Mutating a minibinder against a secondary thiamine-phosphate synthase enzyme

The target, a Synechococcales secondary thiamine-phosphate synthase enzyme or one domain of it: MTSQLLHLSTEAPFQCLSLTGELQRFVQVHGERDGAVVVSTQHTTTAVIVNELEERLLLDLQQWLRQLAPPTAAWKHNDLELRPGIPDDEPRNAHAHLQALLLGHQTTVAVSNGALQLGRYQDVILVELDGPRQRRVSLQWLSA

The starting binder, 64 residues long: GEKIKLSFEEYNKLYDKIYAEFFEAYKKYAKAKGLSEEEKEKARNKSYNKMWDLMKENFEILPQ

Computed backbone of the complex, before any changes:
Amino acid sequence: MTSQLLHLSTEAPFQCLSLTGELQRFVQVHGERDGAVVVSTQHTTTAVIVNELEERLLLDLQQWLRQLAPPTAAWKHNDLELRPGIPDDEPRNAHAHLQALLLGHQTTVAVSNGALQLGRYQDVILVELDGPRQRRVSLQWLSA
Amino acid sequence: GEKIKLSFEEYNKLYDKIYAEFFEAYKKYAKAKGLSEEEKEKARNKSYNKMWDLMKENFEILPQ
Repeated sequence: MTSQLLHLSTEAPFQCLSLTGELQRFVQVHGERDGAVVVSTQHTTTAVIVNELEERLLLDLQQWLRQLAPPTAAWKHNDLELRPGIPDDEPRNAHAHLQALLLGHQTTVAVSNGALQLGRYQDVILVELDGPRQRRVSLQWLSA
Repeated sequence: GEKIKLSFEEYNKLYDKIYAEFFEAYKKYAKAKGLSEEEKEKARNKSYNKMWDLMKENFEILPQ
């Protein structure tokens, strides 16, 4: 089984980072001509999506997520005093968990003839919803 | 009675403004203290929670 763990530093509360270059390098070094790469975030407050990496669309994404799961709603996960065993610095970040659930934590990208099967406008994107933080993303090769 | 009463929309706009102010203060603090990555995460979390404490102490959302 061939896998790699990416370590990424995010720099803002909401941030989108392209993973496409990392996937291309992973396929070139560790992959085969045909197969797939499974891309998974290891965090409940980030997501992995395939979409267009365009500045204004990403602003719309942030606005849309805030409409669906606003940080200011009365989320029960934020009732820190009712949650046993949490760290003394546990943040009130329920919205980030819910936004991550809407987007998803994993995607699979097919590889054919040594190339990621991505369209012209497709990027594999890590979406940070509770940054800045140190984040881990796993890449796993699946043989054809 | 001493809390300022806001609509949900007004409360969200206040949150965005106050969050930006706390985030800038956190960045200045972390830089000045030369915090490690682990120390930065703890400091951010505590600053964010303090921001929430102040918001809840001074503002409330009008009933829907």

The site consists mostly of loops, where the target's prolines P13, P70, P71, P91 and P132 lie among its charged R66, D89, R92 and R133. The binder meets them with helix 1 (including positions 8 to 26) and helix 2 (including 37 to 56). Every structure and effect on binding here is computed, not measured. Each variant is made from and compared with the reference, the best design so far, initially the starting binder.

1. What follows from D to Q at position 16, E to V at 37, W to L at 52 and D to Y at 53? D16 and D53 form salt bridges with target R66 and R92, E37 hydrogen-bonds to target Q134, and W52 rests against target P71, T72 and R92. Result: The variant ranks far lower and cannot be placed reliably on the target. Removing acidic partners for the arginines may contribute, but no mutation can be singled out.

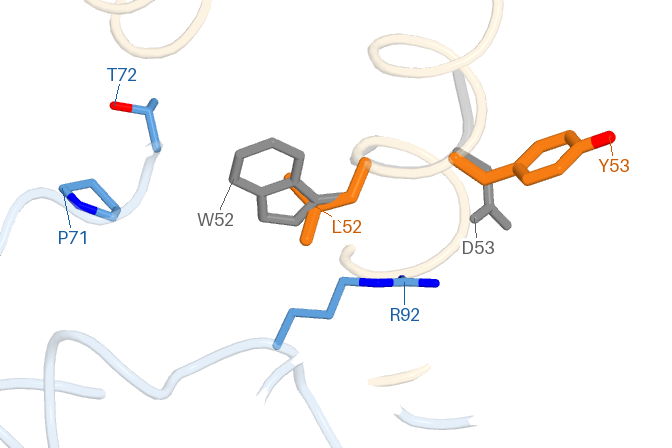
W to L at 52 and D to Y at 53 near target P71, T72 and R92, laid onto the earlier pose, with old side chains gray, new ones orange and target residues blue. The close-ups each come from a single predicted structure, whose polar contacts are dashed; the discussion ignores those that don't recur across predictions.

2. How does F to Y at position 23 fare, where the helix 1 ring lies against target P13 and P132? Result: Predicted binding is about the same, and the reference stands. Tyrosine keeps both proline contacts and adds a hydrogen bond to the backbone of target E11, which may only repay the cost of taking its hydroxyl out of water.

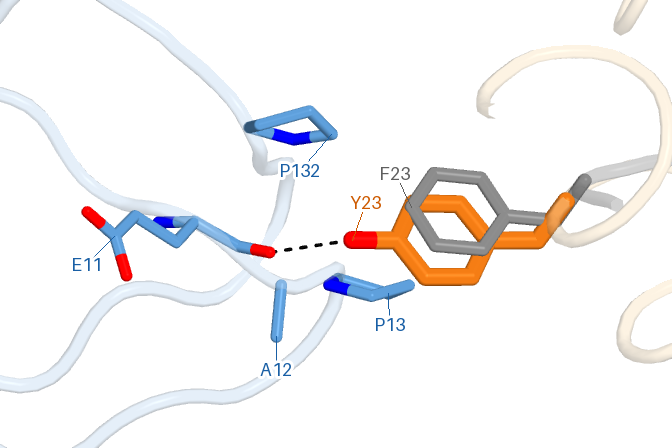
F to Y at 23, with target E11, P13 and P132.

3. What if helix 2 takes E to M at position 41, R to K at 44, N to Y at 45 and K to S at 46? E41 pairs with target R133 and R44 with target D130, N45 hydrogen-bonds to target D89 and R133, and K46 touches that same D89. Result: The set is predicted to impair binding severely and is dropped. No dependable pose emerges, though a bulky ring replacing the hydrogen-bonding N45 is a plausible cause.

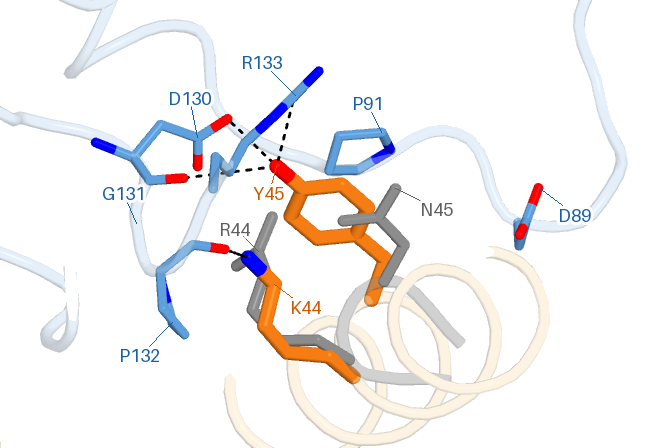
R to K at 44 and N to Y at 45, with target D89, D130 and R133.

4. What about Y to H at position 15, E to S at 41, K to E at 42 and D to T at 53? Y15 covers target P71 and T72, K42 touches target D89, and E41 and D53 pair with target R133 and R92. Result: This variant ranks far below the reference, its placement uncertain. Reduced ring packing, lost salt bridges or a new acid beside target D89 could each be responsible.

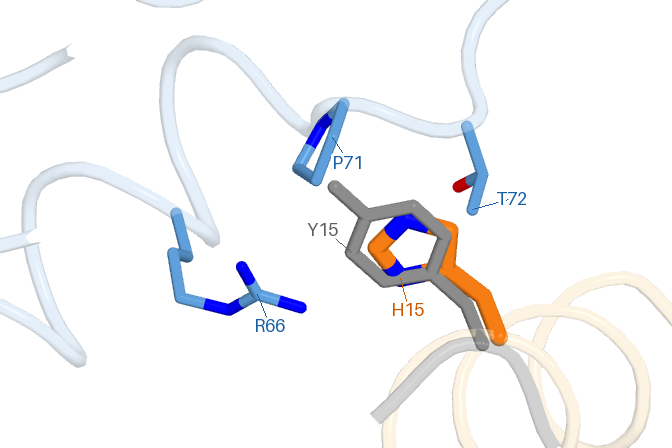
Y to H at 15, with target R66, P71 and T72.

5. What does W to T at position 52 do, replacing the large ring against target P71, T72 and R92? Result: The rank hardly moves, so W52 stays. Threonine hydrogen-bonds to target R92. Elsewhere, binder R44 and N49 gain contacts, while N45 loses a hydrogen bond to target D89. The gains may offset the lost packing.

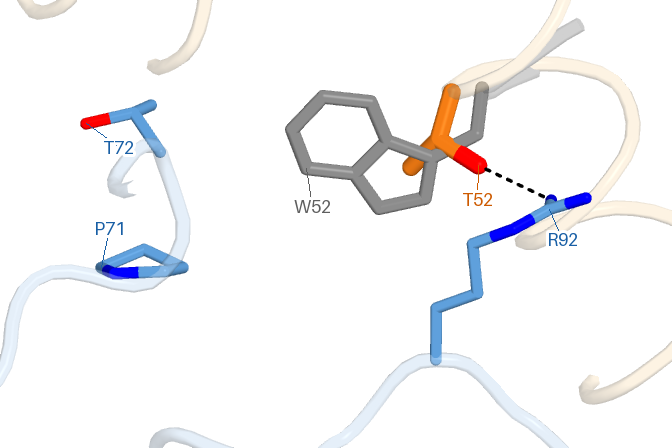
W to T at 52, with target P71, T72 and R92.

6. How does N to S at position 12 fare, given that this helix 1 asparagine touches and hydrogen-bonds to target T72? Result: It is predicted to improve binding and becomes the reference. Serine hydrogen-bonds to target R66 instead; its shorter side chain may let the helix settle closer to that arginine.

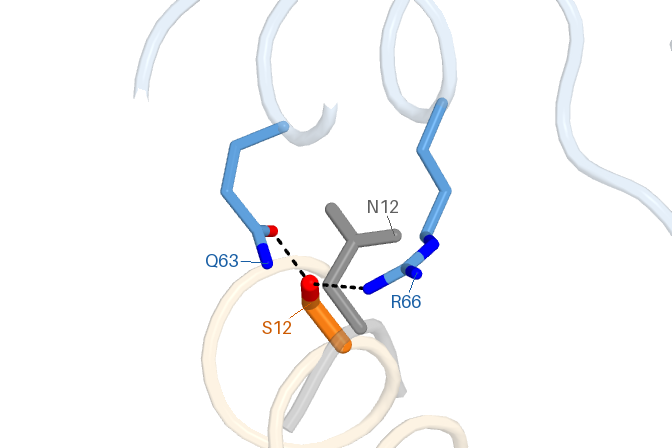
N to S at 12, with target Q63 and R66 and the old binder laid onto the new pose.

7. What comes of F to L at position 8, whose ring now lies along target R66 and Q67? Result: The variant ranks lower, and F8 is kept. Leucine finds no lasting contact, suggesting that it lacks the reach or flat face to cover these long side chains.

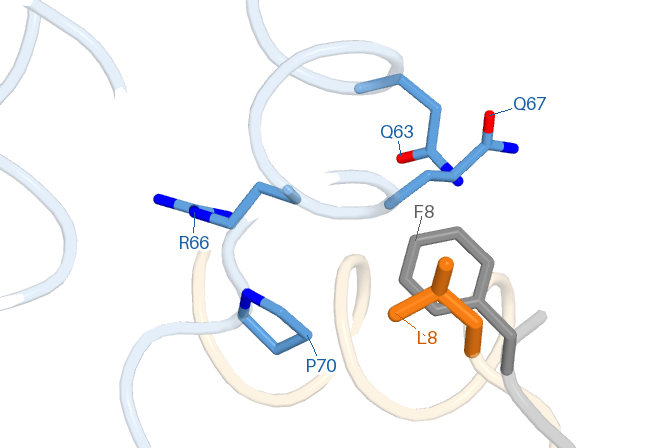
F to L at 8, with target R66, Q67 and P70.

8. What about Q to K at position 64, the binder's terminal loop residue, which only grazes target Q67? Result: Predicted binding is essentially unchanged, and the reference stands. Lysine makes no persistent contact, so little appears to be lost or gained.

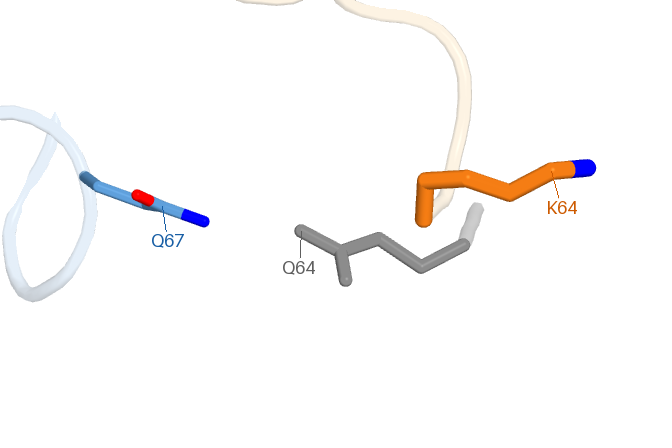
Q to K at 64, with target Q67.

9. What happens with S to D at position 12, Y to A at 15, D to N at 16 and R to Y at 44? S12, Y15 and D16 all contact target R66, Y15 also meets target P71, and R44 engages target D130, G131 and P132. Result: A large predicted loss of binding rules the variant out. Its pose is unresolved; disturbing several partners of target R66 at once may be the reason, although position 44 could also matter.

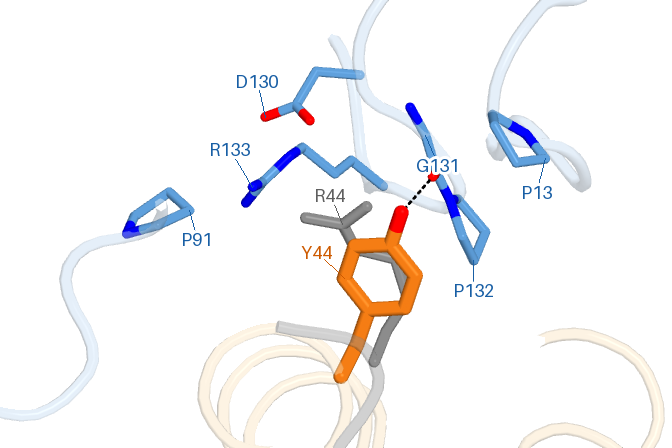
R to Y at 44, with target D130, G131 and P132.

10. How does Y to Q at position 15 fare alone, replacing the ring against target R66 and P71? Result: It ranks far lower, with no reliable pose, and Y15 stays. A flexible amide probably cannot replace an aromatic face against proline and arginine, which also fits the variants carrying histidine or alanine here.

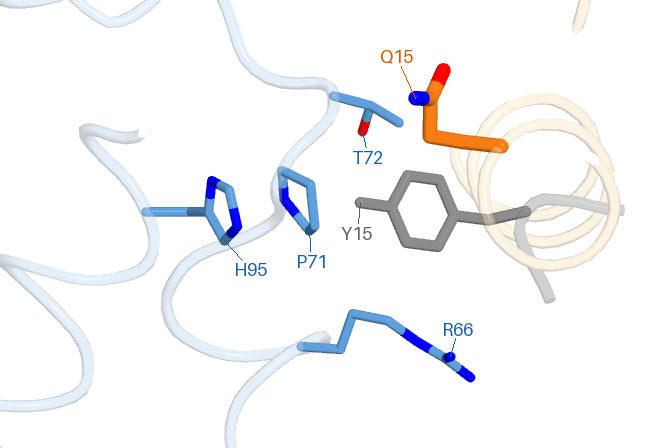
Y to Q at 15, with target R66, P71 and T72.

11. What does K to L at position 46 do, where the helix 2 lysine leans on target D89? Result: The variant ranks higher and is the new reference. Leucine still touches target D89, binder R44 gains contact with target G131, and binder N45 loses a hydrogen bond to target D89. These contacts do not clearly explain the gain; leucine may simply support the helix while packing similarly.

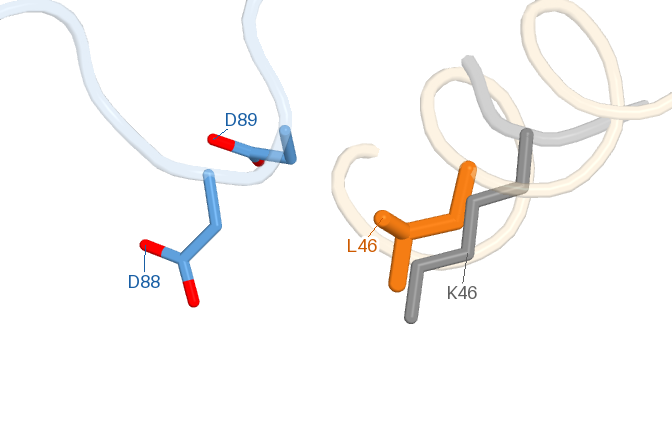
K to L at 46, with target D88 and D89.

12. What follows from N to S at position 49, whose amide hydrogen-bonds to the backbone of target E90 and R92? Result: The mutation is predicted to impair binding greatly and is not kept. The binder cannot be placed with confidence, perhaps because serine is too short to bridge those backbone groups.

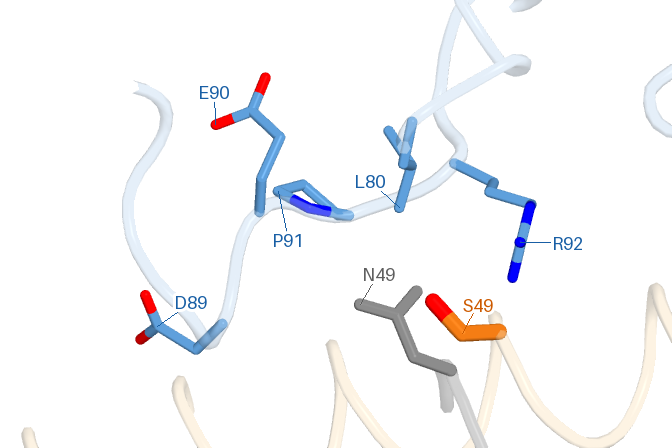
N to S at 49, with target E90, P91 and R92.

13. And N to E at position 49, offering a longer, charged side chain to the same backbone? Result: It too ranks far lower, without a trustworthy pose, so N49 remains. Glutamate accepts hydrogen bonds but cannot donate them. Together, the two substitutions suggest that this loop needs both the length and the amide of asparagine.

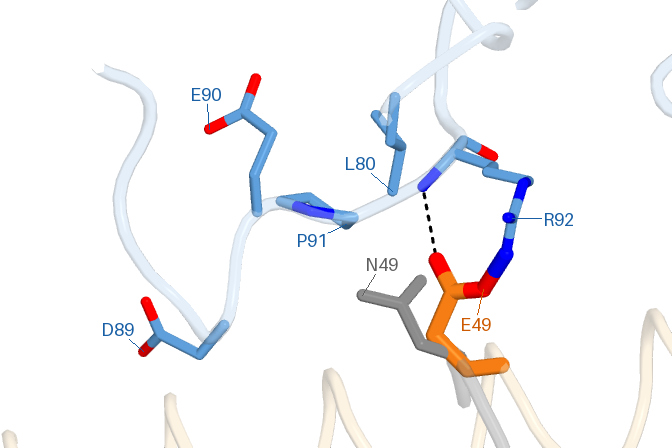
N to E at 49, with target E90, P91 and R92.

14. What comes of E to A at position 9, Y to Q at 26, S to A at 47 and K to Y at 56? E9 and S47 have no regular target contact, Y26 brushes target P132, and K56 sits near the likewise positive target R92. Result: The combination is predicted to improve binding, and all four mutations enter the reference. Of the new residues, only Y56 holds a contact, against target A73 and A74. Helix 1 contacts also shift, with binder Y11 gaining target P70. New packing, relief of repulsion and helix-favoring alanines may each help, but their shares cannot be separated.

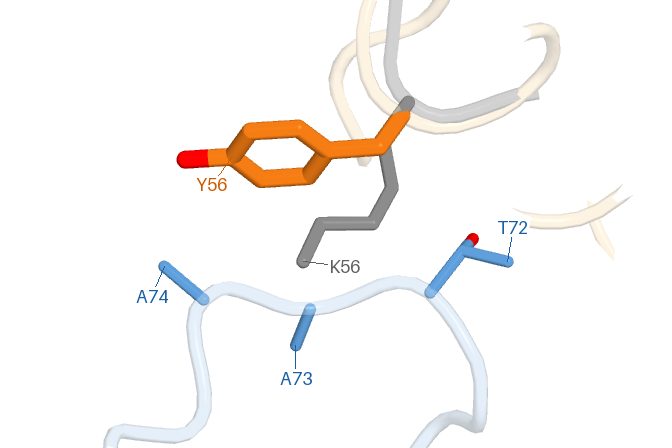
K to Y at 56, with target T72, A73 and A74 and the old binder laid onto the new pose.

15. How does E to M at position 41 fare alone, given the glutamate's salt bridge with target R133? Result: It ranks about level, leaving the reference in place. Methionine lies against that arginine, which loses its hydrogen bond with binder N45. Nonpolar contact seems able to compensate for the charge pair.

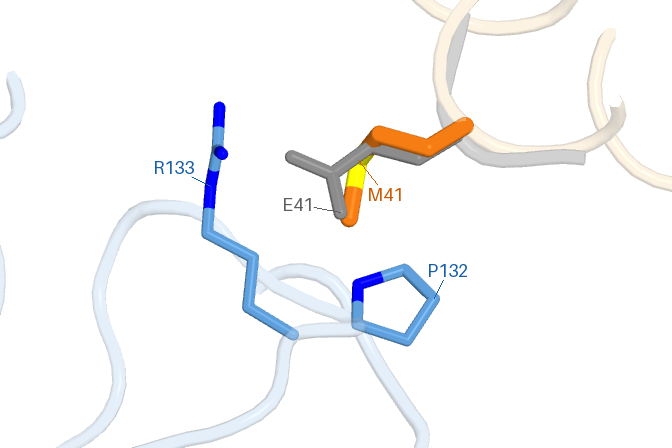
E to M at 41, with target P132 and R133.

16. What about N to F at position 45, which in this reference hydrogen-bonds to target D89 and R133 and touches target P91? Result: Predicted binding falls sharply, and N45 is retained. Phenylalanine touches all three residues but cannot make those hydrogen bonds, and binder Q64 loses its bond to target Q67. Packing alone apparently does not satisfy this polar spot.

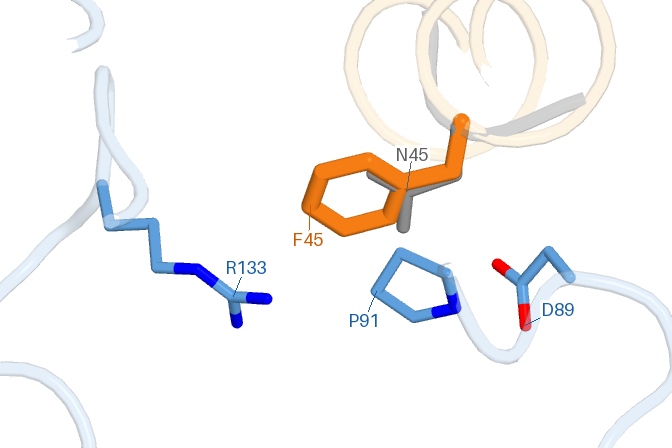
N to F at 45, with target D89, P91 and R133.

The best design carries A9, S12, Q26, L46, A47 and Y56. It ranks far higher than the start, and its interface is predicted with confidence.

Its sequence: GEKIKLSFAEYSKLYDKIYAEFFEAQKKYAKAKGLSEEEKEKARNLAYNKMWDLMYENFEILPQ

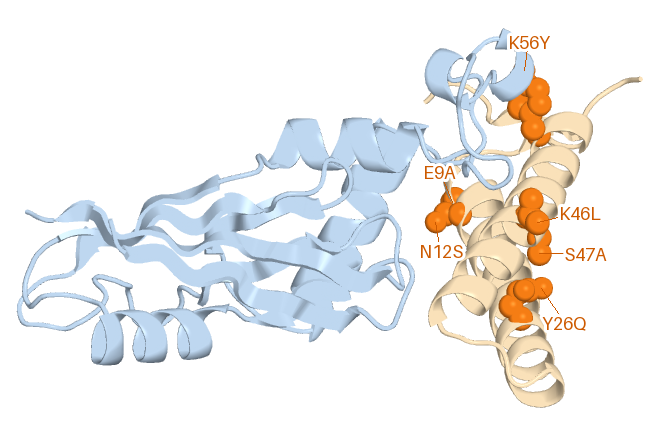
The final complex, with the target pale blue, the binder pale orange and side chains that differ from the start as orange spheres.

On helix 1, the predictions favor aromatic rings at positions 8 and 15, lying against target R66 and Q67 and against target R66, P71 and T72, respectively. They prefer a small hydrogen-bonding serine at 12, which reaches target Q63 and R66. Binder D16 pairs with target R66, as D53 on helix 2 does with target R92; both acids seem worth keeping, though neither is tested alone.

On helix 2, the predictions favor asparagines at 45 and 49, whose amides bond to the target loop from D89 to R92, and leucine over lysine at 46. Tyrosine at 56, against target A73 and A74, is supported only as part of a group. There is latitude for tyrosine at 23, methionine at 41, threonine at 52 and lysine at 64. The changes to avoid, by these predictions, are removing the ring at 8 or 15, putting a bulky ring at 45, and trading the amide at 49 for a shorter or acidic side chain.